How can a small helical protein cover a patch of greasy side chains while also satisfying the charges and backbone groups around it? That is the problem posed by this site on the polymerase beta nucleotidyltransferase domain-containing protein from Oligella, where a helix bearing leucine and phenylalanine lies beside acidic strands and a stretch containing two prolines.

The target sequence is: MRPSEALAKHNQDVKNIFSKYPLIKNPKVFGSVSRGEDTEESDIDFLIQAERGVTLFMVSRLKNELSELLGIDVDIVTENQLPPKHKNEIIETAISL

The starting minibinder, 81 residues long, is: SELLEKQMKDLLDYAVRSLEKFPADYLEVFKDIIFLFMEDVKKNPETKKLAEEIKEKFKEKTGDEEGIEKIYKKLEEEAKQ

Predicted complex (target, then binder):
């Protein structure tokens, strides 16, 4: 199943998972899904804003919960991890959840 | 405990995957991961040795031992403030 199809199928469950993490803000999808180029081989790239108090354990747990729900490898990327040259473009073209 | 050991393994996996996502910008990735991790150490000091493992893994994969060490020491000092 392509990431875009899995996200559509599980839309509410994805939102429910993110709701468990109130300090993790503005979740978006970027990468191949946001460009309409995802294949059955693609990972899902989530972009987040980590508020003060977000820990690496929280991000890792979120990653695992989403991957388990979707049956697809998931990457969680914070805005601070983005390549400086492409940061604004990635944020502007990302699809809001 | 068995639960903590699994969580530490998951953290290391996340750190490595994050590096592999943006290998040219590894310093930005490393800075953010260690910054988030210092929040964990505040809550559970037992996890501090995992930060050393993440640091060593980044040195190995990037070949930038001096750059990684310098940033780690800076963030470690900032976390004590």
């Amino acid at each position: 199943m392509r990431p875009s199809e899995a996200l559509a199928k599980h839309n509410q469950d994805v939102k429910n998972i993110f709701s468990k993490y109130p300090l993790i803000k503005n979740p978006k999808v970027f990468g191949s899904v946001s460009r309409g180029e995802d294949t059955e081989e693609s990972d899902i790239d989530f972009l987040i804003q980590a508020e003060r108090g977000v820990t690496l354990f929280m991000v890792s747990r979120l990653k695992n919960e989403l991957s388990e729900l979707l049956g697809i490898d998931v990457d969680i990327v914070t805005e601070n991890q983005l390549p400086p040259k492409h940061k604004n473009e990635i944020i502007e073209t990302a699809i809001s959840l | 405990s068995e639960l903590l050991e699994k969580q530490m393994k998951d953290l290391l996996d996340y750190a490595v995957r994050s590096l592999e996502k943006f290998p040219a910008d590894y310093l930005e990735v490393f800075k953010d991961i260690i910054f988030l991790f210092m929040e964990d150490v505040k809550k559970n000091p037992e996890t501090k040795k995992l930060a050393e493992e993440i640091k060593e893994k980044f040195k190995e994969k990037t070949g930038d031992e001096e750059g990684i060490e310098k940033i780690y020491k800076k963030l470690e000092e900032e976390a004590k403030q």

All structures here are computed, so every effect on binding is a prediction rather than a measurement. Each variant is compared with the template, meaning the best design so far, and replacements are always made in the binder.

## Variant 1: positions 32 and 40

True or false: with D to S at position 32 and D to M at position 40, the variant is predicted to bind less tightly than the template?

Result: True, far less tightly in the prediction. In helix 2, binder D32 hydrogen-bonds to target T78 and Q81; serine keeps only the first bond. Binder D40 hydrogen-bonds to target T55 and the backbone of target L56 and F57, whereas methionine merely rests against target T55 and F57. Lost polar pairing probably matters, but the two replacements cannot be judged separately.

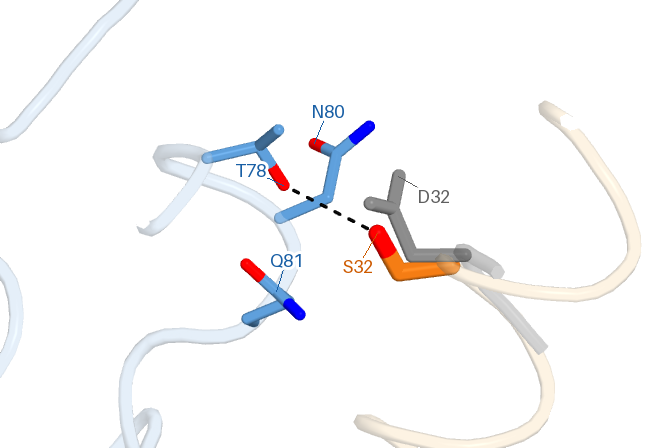
D to S at position 32 beside target T78, N80 and Q81, with the old side chain gray, the new one orange and target residues blue. Here and below, any dashes link polar atoms that lie close in one sampled model; only those that persist from model to model count as bonds in the text.

## Variant 2: position 17

If R to H at position 17 were the only difference from the template, would predicted binding remain the same?

Result: No, it is predicted to decrease sharply. Binder R17, in helix 1, forms a salt bridge with target D75, despite lying near the positive target K63. Histidine still hydrogen-bonds to that aspartate, but is shorter and mostly uncharged, which probably makes it a poorer partner.

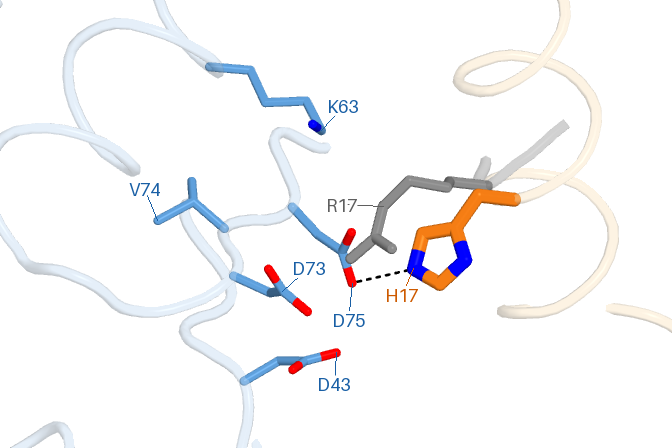
R to H at position 17, with target D43, K63 and D75.

## Variant 3: position 28

Does the variant with E to T at position 28 bind more tightly than the template in the model?

Result: Yes, it is predicted to bind more tightly, and it becomes the template. In helix 2, binder E28 lies against target P84, while threonine meets target Q81. Binder D32 also stops packing against target T78. A compact, neutral side chain may fit this edge better than a long acid.

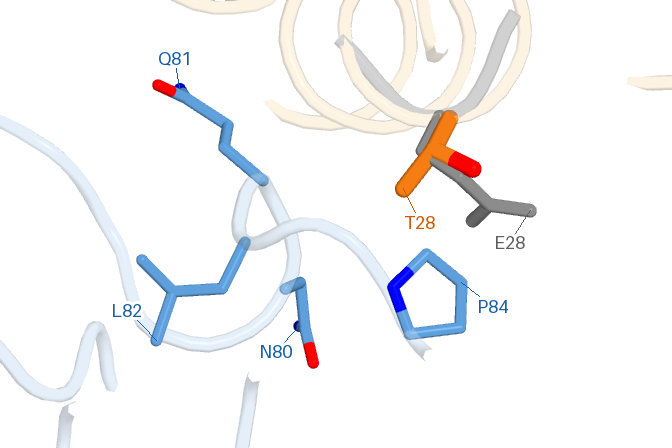
E to T at position 28, with target N80, Q81, L82 and P84.

## Variant 4: positions 28 and 39

Do T to I at position 28 and E to S at position 39 together tend to improve or spoil predicted binding?

Result: They spoil predicted binding badly. In the template, binder T28 touches target Q81 and binder E39 touches target T55. The replacements remove a hydroxyl at one site and a charge at the other, but the variant cannot be placed reliably on the target, so its contacts offer no explanation.

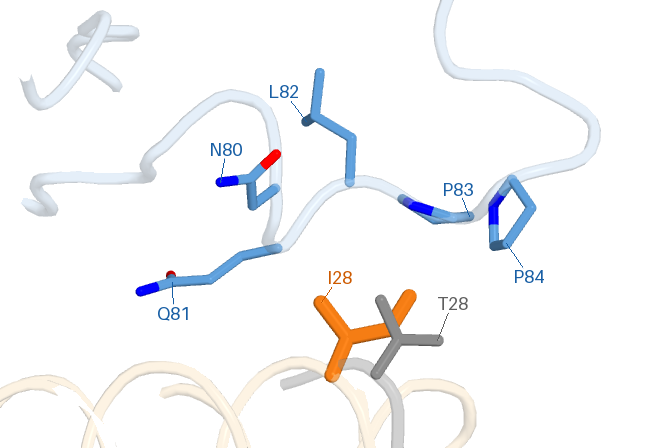
T to I at position 28, laid onto the template's pose near target N80, Q81 and P84.

## Variant 5: positions 28 and 29

If we introduce T to H at position 28 and V to R at position 29, does predicted binding go down?

Result: Yes, predicted binding drops steeply. Binder T28 rests against target Q81, which binder V29 only grazes. Two larger side chains might crowd this spot, although the variant's binding arrangement is too uncertain to confirm that or to implicate either one.

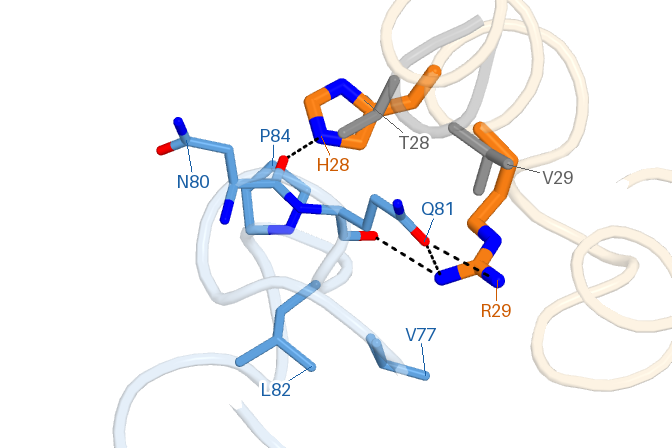
T to H at position 28 and V to R at position 29, with target V77, Q81 and P84.

## Variant 6: position 32

Does D to G at position 32 weaken or strengthen modelled binding?

Result: It greatly weakens modelled binding. Glycine has no side chain to hydrogen-bond with target T78 and Q81, and it scarcely reaches the latter. Farther along helix 2, binder L36 and D40 lose bonds to the backbone of target L56 and F57, respectively. The aspartate probably helps seat this helix, and glycine's flexibility may add to the cost.

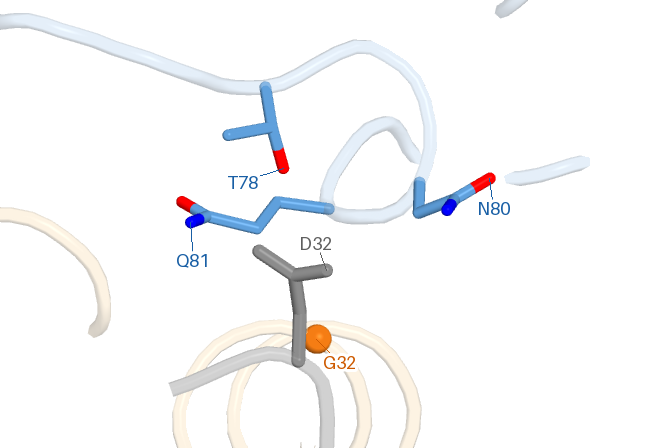
D to G at position 32, with target T78, N80 and Q81.

## Variant 7: positions 22 and 28

True or false: with F to D at position 22 and T to W at position 28, the variant is expected to bind less tightly than the template?

Result: True, expected binding is far weaker. Binder F22 reaches from a loop to cover target V77, L82 and P83, whereas aspartate finds no lasting contact. The new tryptophan touches all three, as well as target Q81, while binder Y14 loses contacts with target V59, I76 and Q81. Covering the patch from another position apparently does not compensate in this pair.

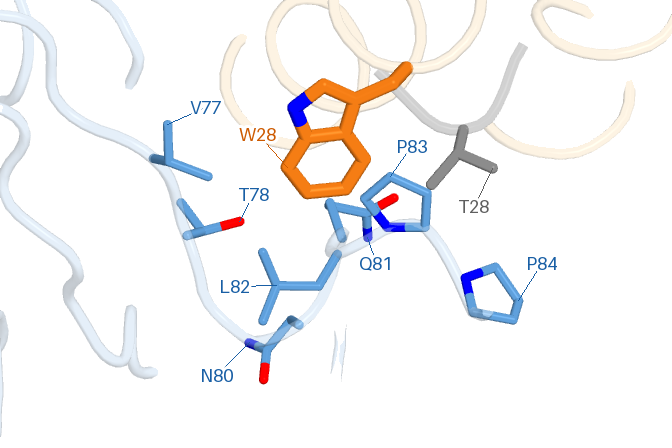
T to W at position 28, with target V77, Q81, L82 and P83.

## Variant 8: position 22

If F to A at position 22 were the only replacement, would predicted binding stay the same?

Result: No, it is predicted to fall a long way. Alanine removes the ring that covers target V77, L82 and P83, and no dependable bound arrangement emerges. Because this replacement stands alone, it suggests that the ring's hydrophobic packing is a major support of the interface.

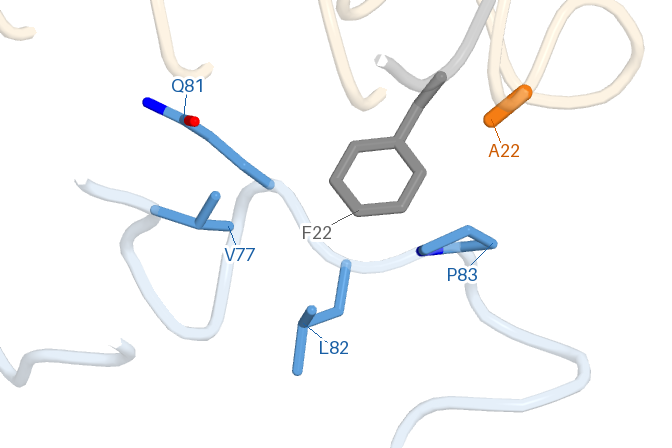
F to A at position 22, with target V77, Q81, L82 and P83.

## Variant 9: position 11

Is the variant with L to V at position 11 predicted to bind more tightly than the template?

Result: Yes, predicted binding is tighter, and this becomes the template. Valine touches target L56 and F57 just as leucine does, and binder L4 and M8 now reach target F57 too. A smaller side chain may let helix 1 settle around that ring, outweighing a lost backbone hydrogen bond between binder L36 and target L56.

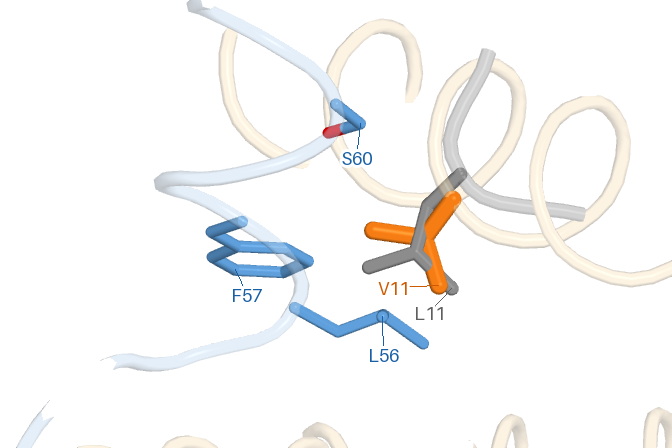
L to V at position 11, with target L56, F57 and S60.

## Variant 10: position 25

Would you expect D to L at position 25 to improve or spoil binding?

Result: It spoils computed binding severely. In the binder's loop, D25 lies against target P83. Leucine reaches target P84 as well, but binder F22 loses target L82 and binder I33 loses target L56. Although leucine suits proline chemically, it may shift the loop at the expense of other packing.

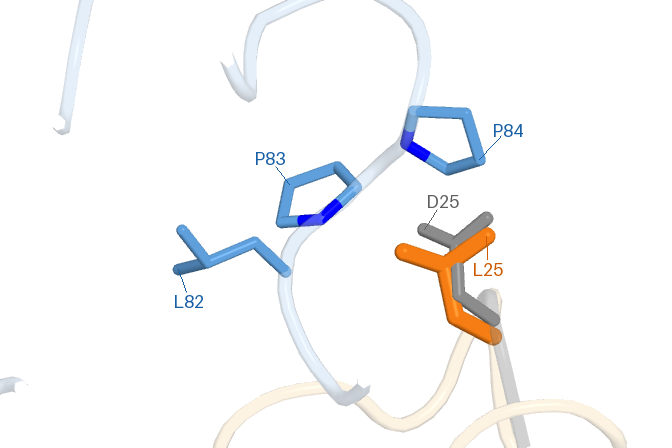
D to L at position 25, with target L82, P83 and P84.

## Variant 11: position 21

So if we introduce K to V at position 21, does predicted binding go down?

Result: Yes, the predicted drop is large. Valine keeps the lysine's contacts with target D75 and V77 but loses its salt bridges to target D45 and D75. More distant contacts also go, including the bond from binder D40 to the backbone of target F57. A branched side chain at this end of helix 1 may disturb the binder's seating, so the cost need not come from lost charge alone.

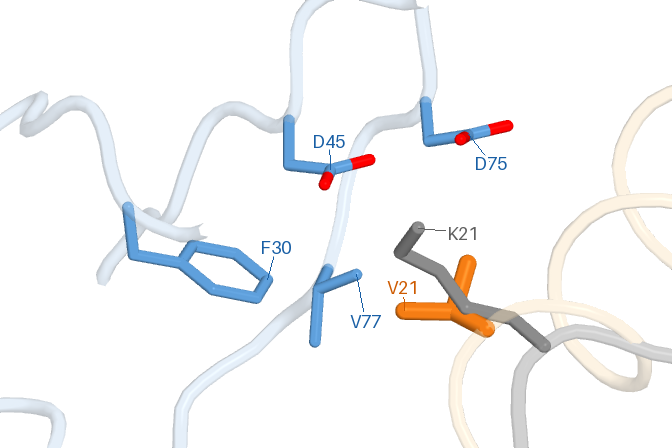
K to V at position 21, with target F30, D45, D75 and V77.

## Variant 12: positions 11 and 18

Do V to A at position 11 and S to I at position 18 weaken or strengthen modelled binding?

Result: They strengthen modelled binding, and both enter the template. Alanine retains contact with target L56 and F57, while isoleucine nestles against target Q81, which serine only brushes. The backbone bond between binder L36 and target L56 also returns. Redistributing bulk along helix 1 may improve the fit, though neither replacement can be credited alone.

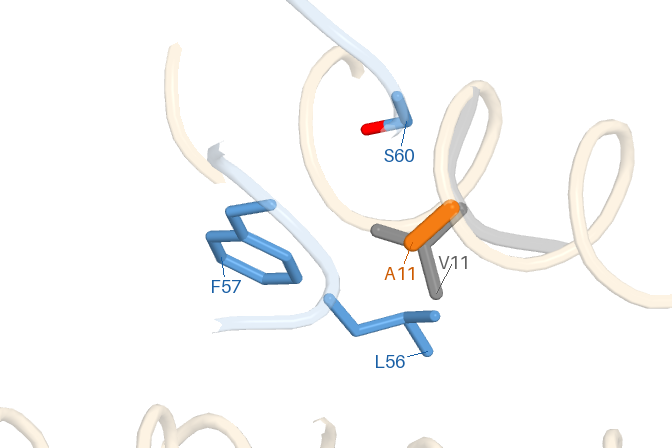
V to A at position 11, with target L56, F57 and S60.

## Variant 13: position 37

True or false: the variant with F to V at position 37 is predicted to bind less tightly than the template?

Result: False; predicted binding is roughly equal, and the template keeps phenylalanine. Both side chains reach target L56 from helix 2, and in the variant binder L50 also meets target F57. A smaller hydrophobic group seems sufficient here.

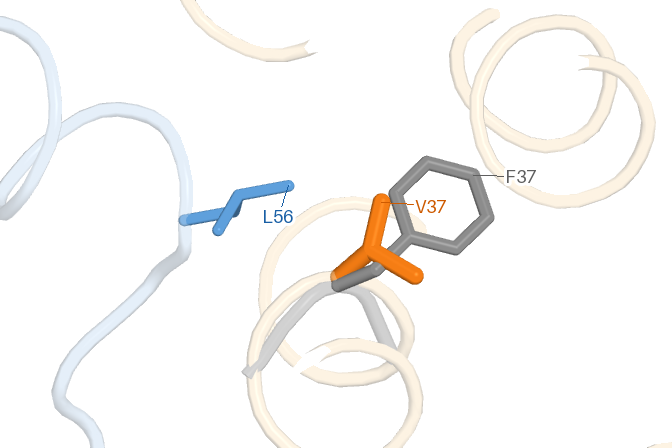
F to V at position 37, with target L56.

## Variant 14: position 10

If D to E at position 10 were the only difference, would computed binding remain the same?

Result: Yes, computed binding stays about the same, and the template is unchanged. Binder D10, in helix 1, hydrogen-bonds to target N64. The longer glutamate leans on that residue and forms a salt bridge with target R61, but binder K6 now lies near the same positive arginine. These gains and costs may cancel.

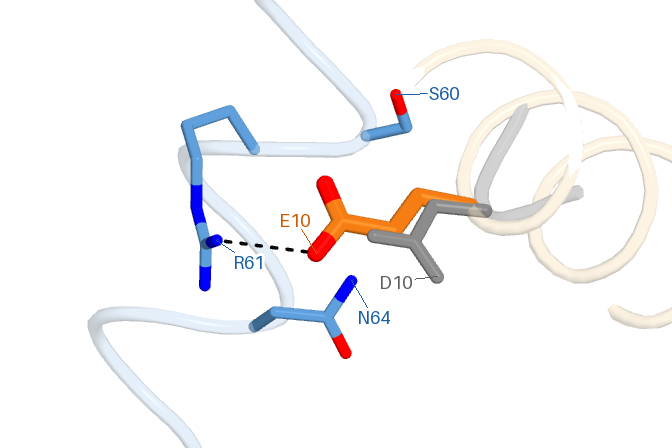
D to E at position 10, with target S60, R61 and N64.

## Variant 15: positions 21 and 37

With K to A at position 21 and F to A at position 37, is the variant predicted to bind more tightly?

Result: No, about as tightly in the prediction, so neither is kept. Binder A37 still touches target L56, but binder A21 has no persistent contact, giving up the salt bridges to target D45 and D75. Those bridges therefore look dispensable here. Alanine may suit the helix better than the valine of variant 11, although the different template and second replacement cloud that comparison.

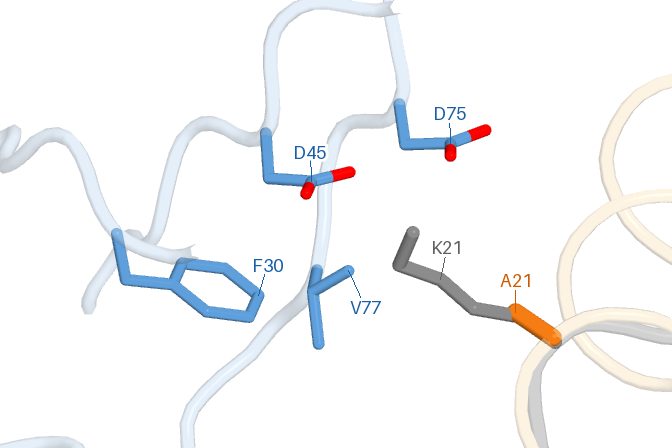
K to A at position 21, with target F30, D45, D75 and V77.

## Variant 16: position 7

Does Q to S at position 7 tend to improve or spoil predicted binding?

Result: It seems to do neither in the prediction, and glutamine stays. Both side chains touch target F57 from helix 1, and binder L36 gains a contact with target T55. The full length of glutamine appears unnecessary beside this ring.

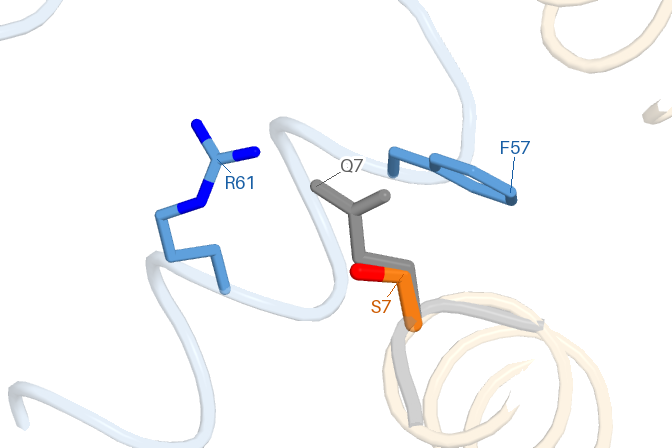
Q to S at position 7, with target F57 and R61.

## Variant 17: position 39

If we introduce E to Q at position 39, does modelled binding go down?

Result: No, modelled binding holds roughly steady, and the template keeps glutamate. Binder E39 lies along target G53, V54 and T55, and the similarly shaped glutamine retains the last two. None of these partners is charged, which may explain why removing the charge matters little.

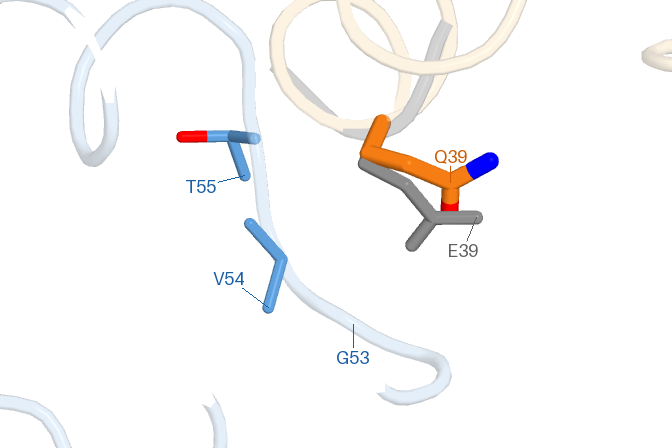
E to Q at position 39, with target G53, V54 and T55.

## Variant 18: positions 14 and 22

Do Y to E at position 14 and F to K at position 22 weaken or strengthen predicted binding?

Result: They weaken predicted binding greatly. Binder Y14 lies against target L56, V59, S60, K63 and I76, and hydrogen-bonds to target Q81 and the backbone of target I76. Binder F22 covers target V77 and P83. Charged chains are probably poor substitutes for these rings, but the variant has no trustworthy placement and the two effects cannot be separated.

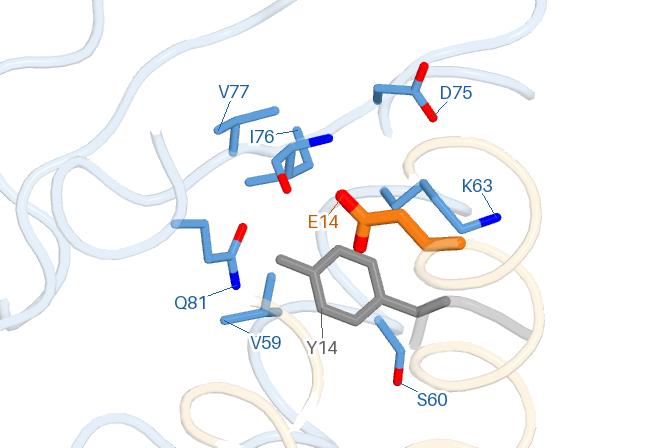
Y to E at position 14, laid onto the template's pose near target V59, K63, I76 and Q81.

## What this target asks of a binder

The best design overall is variant 12, predicted to bind far better than the start. It carries L to A at position 11, S to I at position 18 and E to T at position 28.

Its sequence is: SELLEKQMKDALDYAVRILEKFPADYLTVFKDIIFLFMEDVKKNPETKKLAEEIKEKFKEKTGDEEGIEKIYKKLEEEAKQ

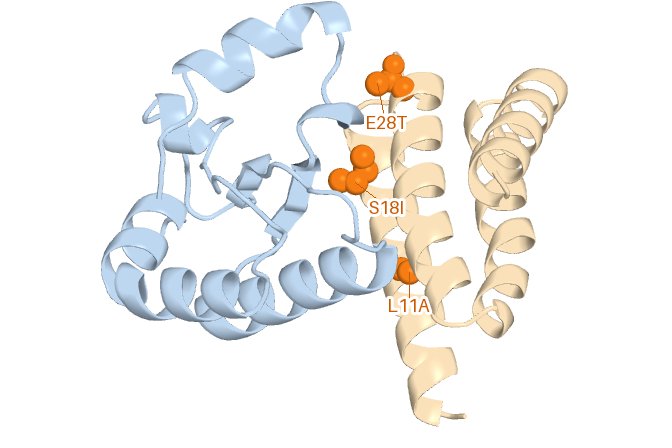
The whole final complex, with the target pale blue, the binder pale orange and side chains that differ from the start as orange spheres.

The predictions favor an aromatic center, with binder F22 over target V77 and P83, and binder Y14 combining broad packing with hydrogen bonds. The evidence is firmer for position 22, which is tested alone. Nearby, they favor a small hydrophobic residue at position 11 against target L56 and F57, best as alanine paired with isoleucine at position 18, and a compact threonine at position 28 beside target Q81.

Among polar contacts, the predictions favor arginine at position 17 facing target D75, and aspartate at position 32 bonding to target T78 and Q81. Aspartate at position 40 pairs with the backbone of target L56 and F57 and looks worth keeping, though it is never replaced alone. Positions 7, 10, 37 and 39 each tolerate a single replacement with little predicted change.

The predictions argue against removing the ring at position 22, and against histidine at position 17, leucine at position 25 or glycine at position 32. They also disfavor valine at position 21, although alanine is tolerated there in a pair. Larger replacements for threonine at position 28 deserve caution, since every pair containing one fares far worse. An added local contact is not enough by itself, so check what each replacement does to the rest of the modelled interface.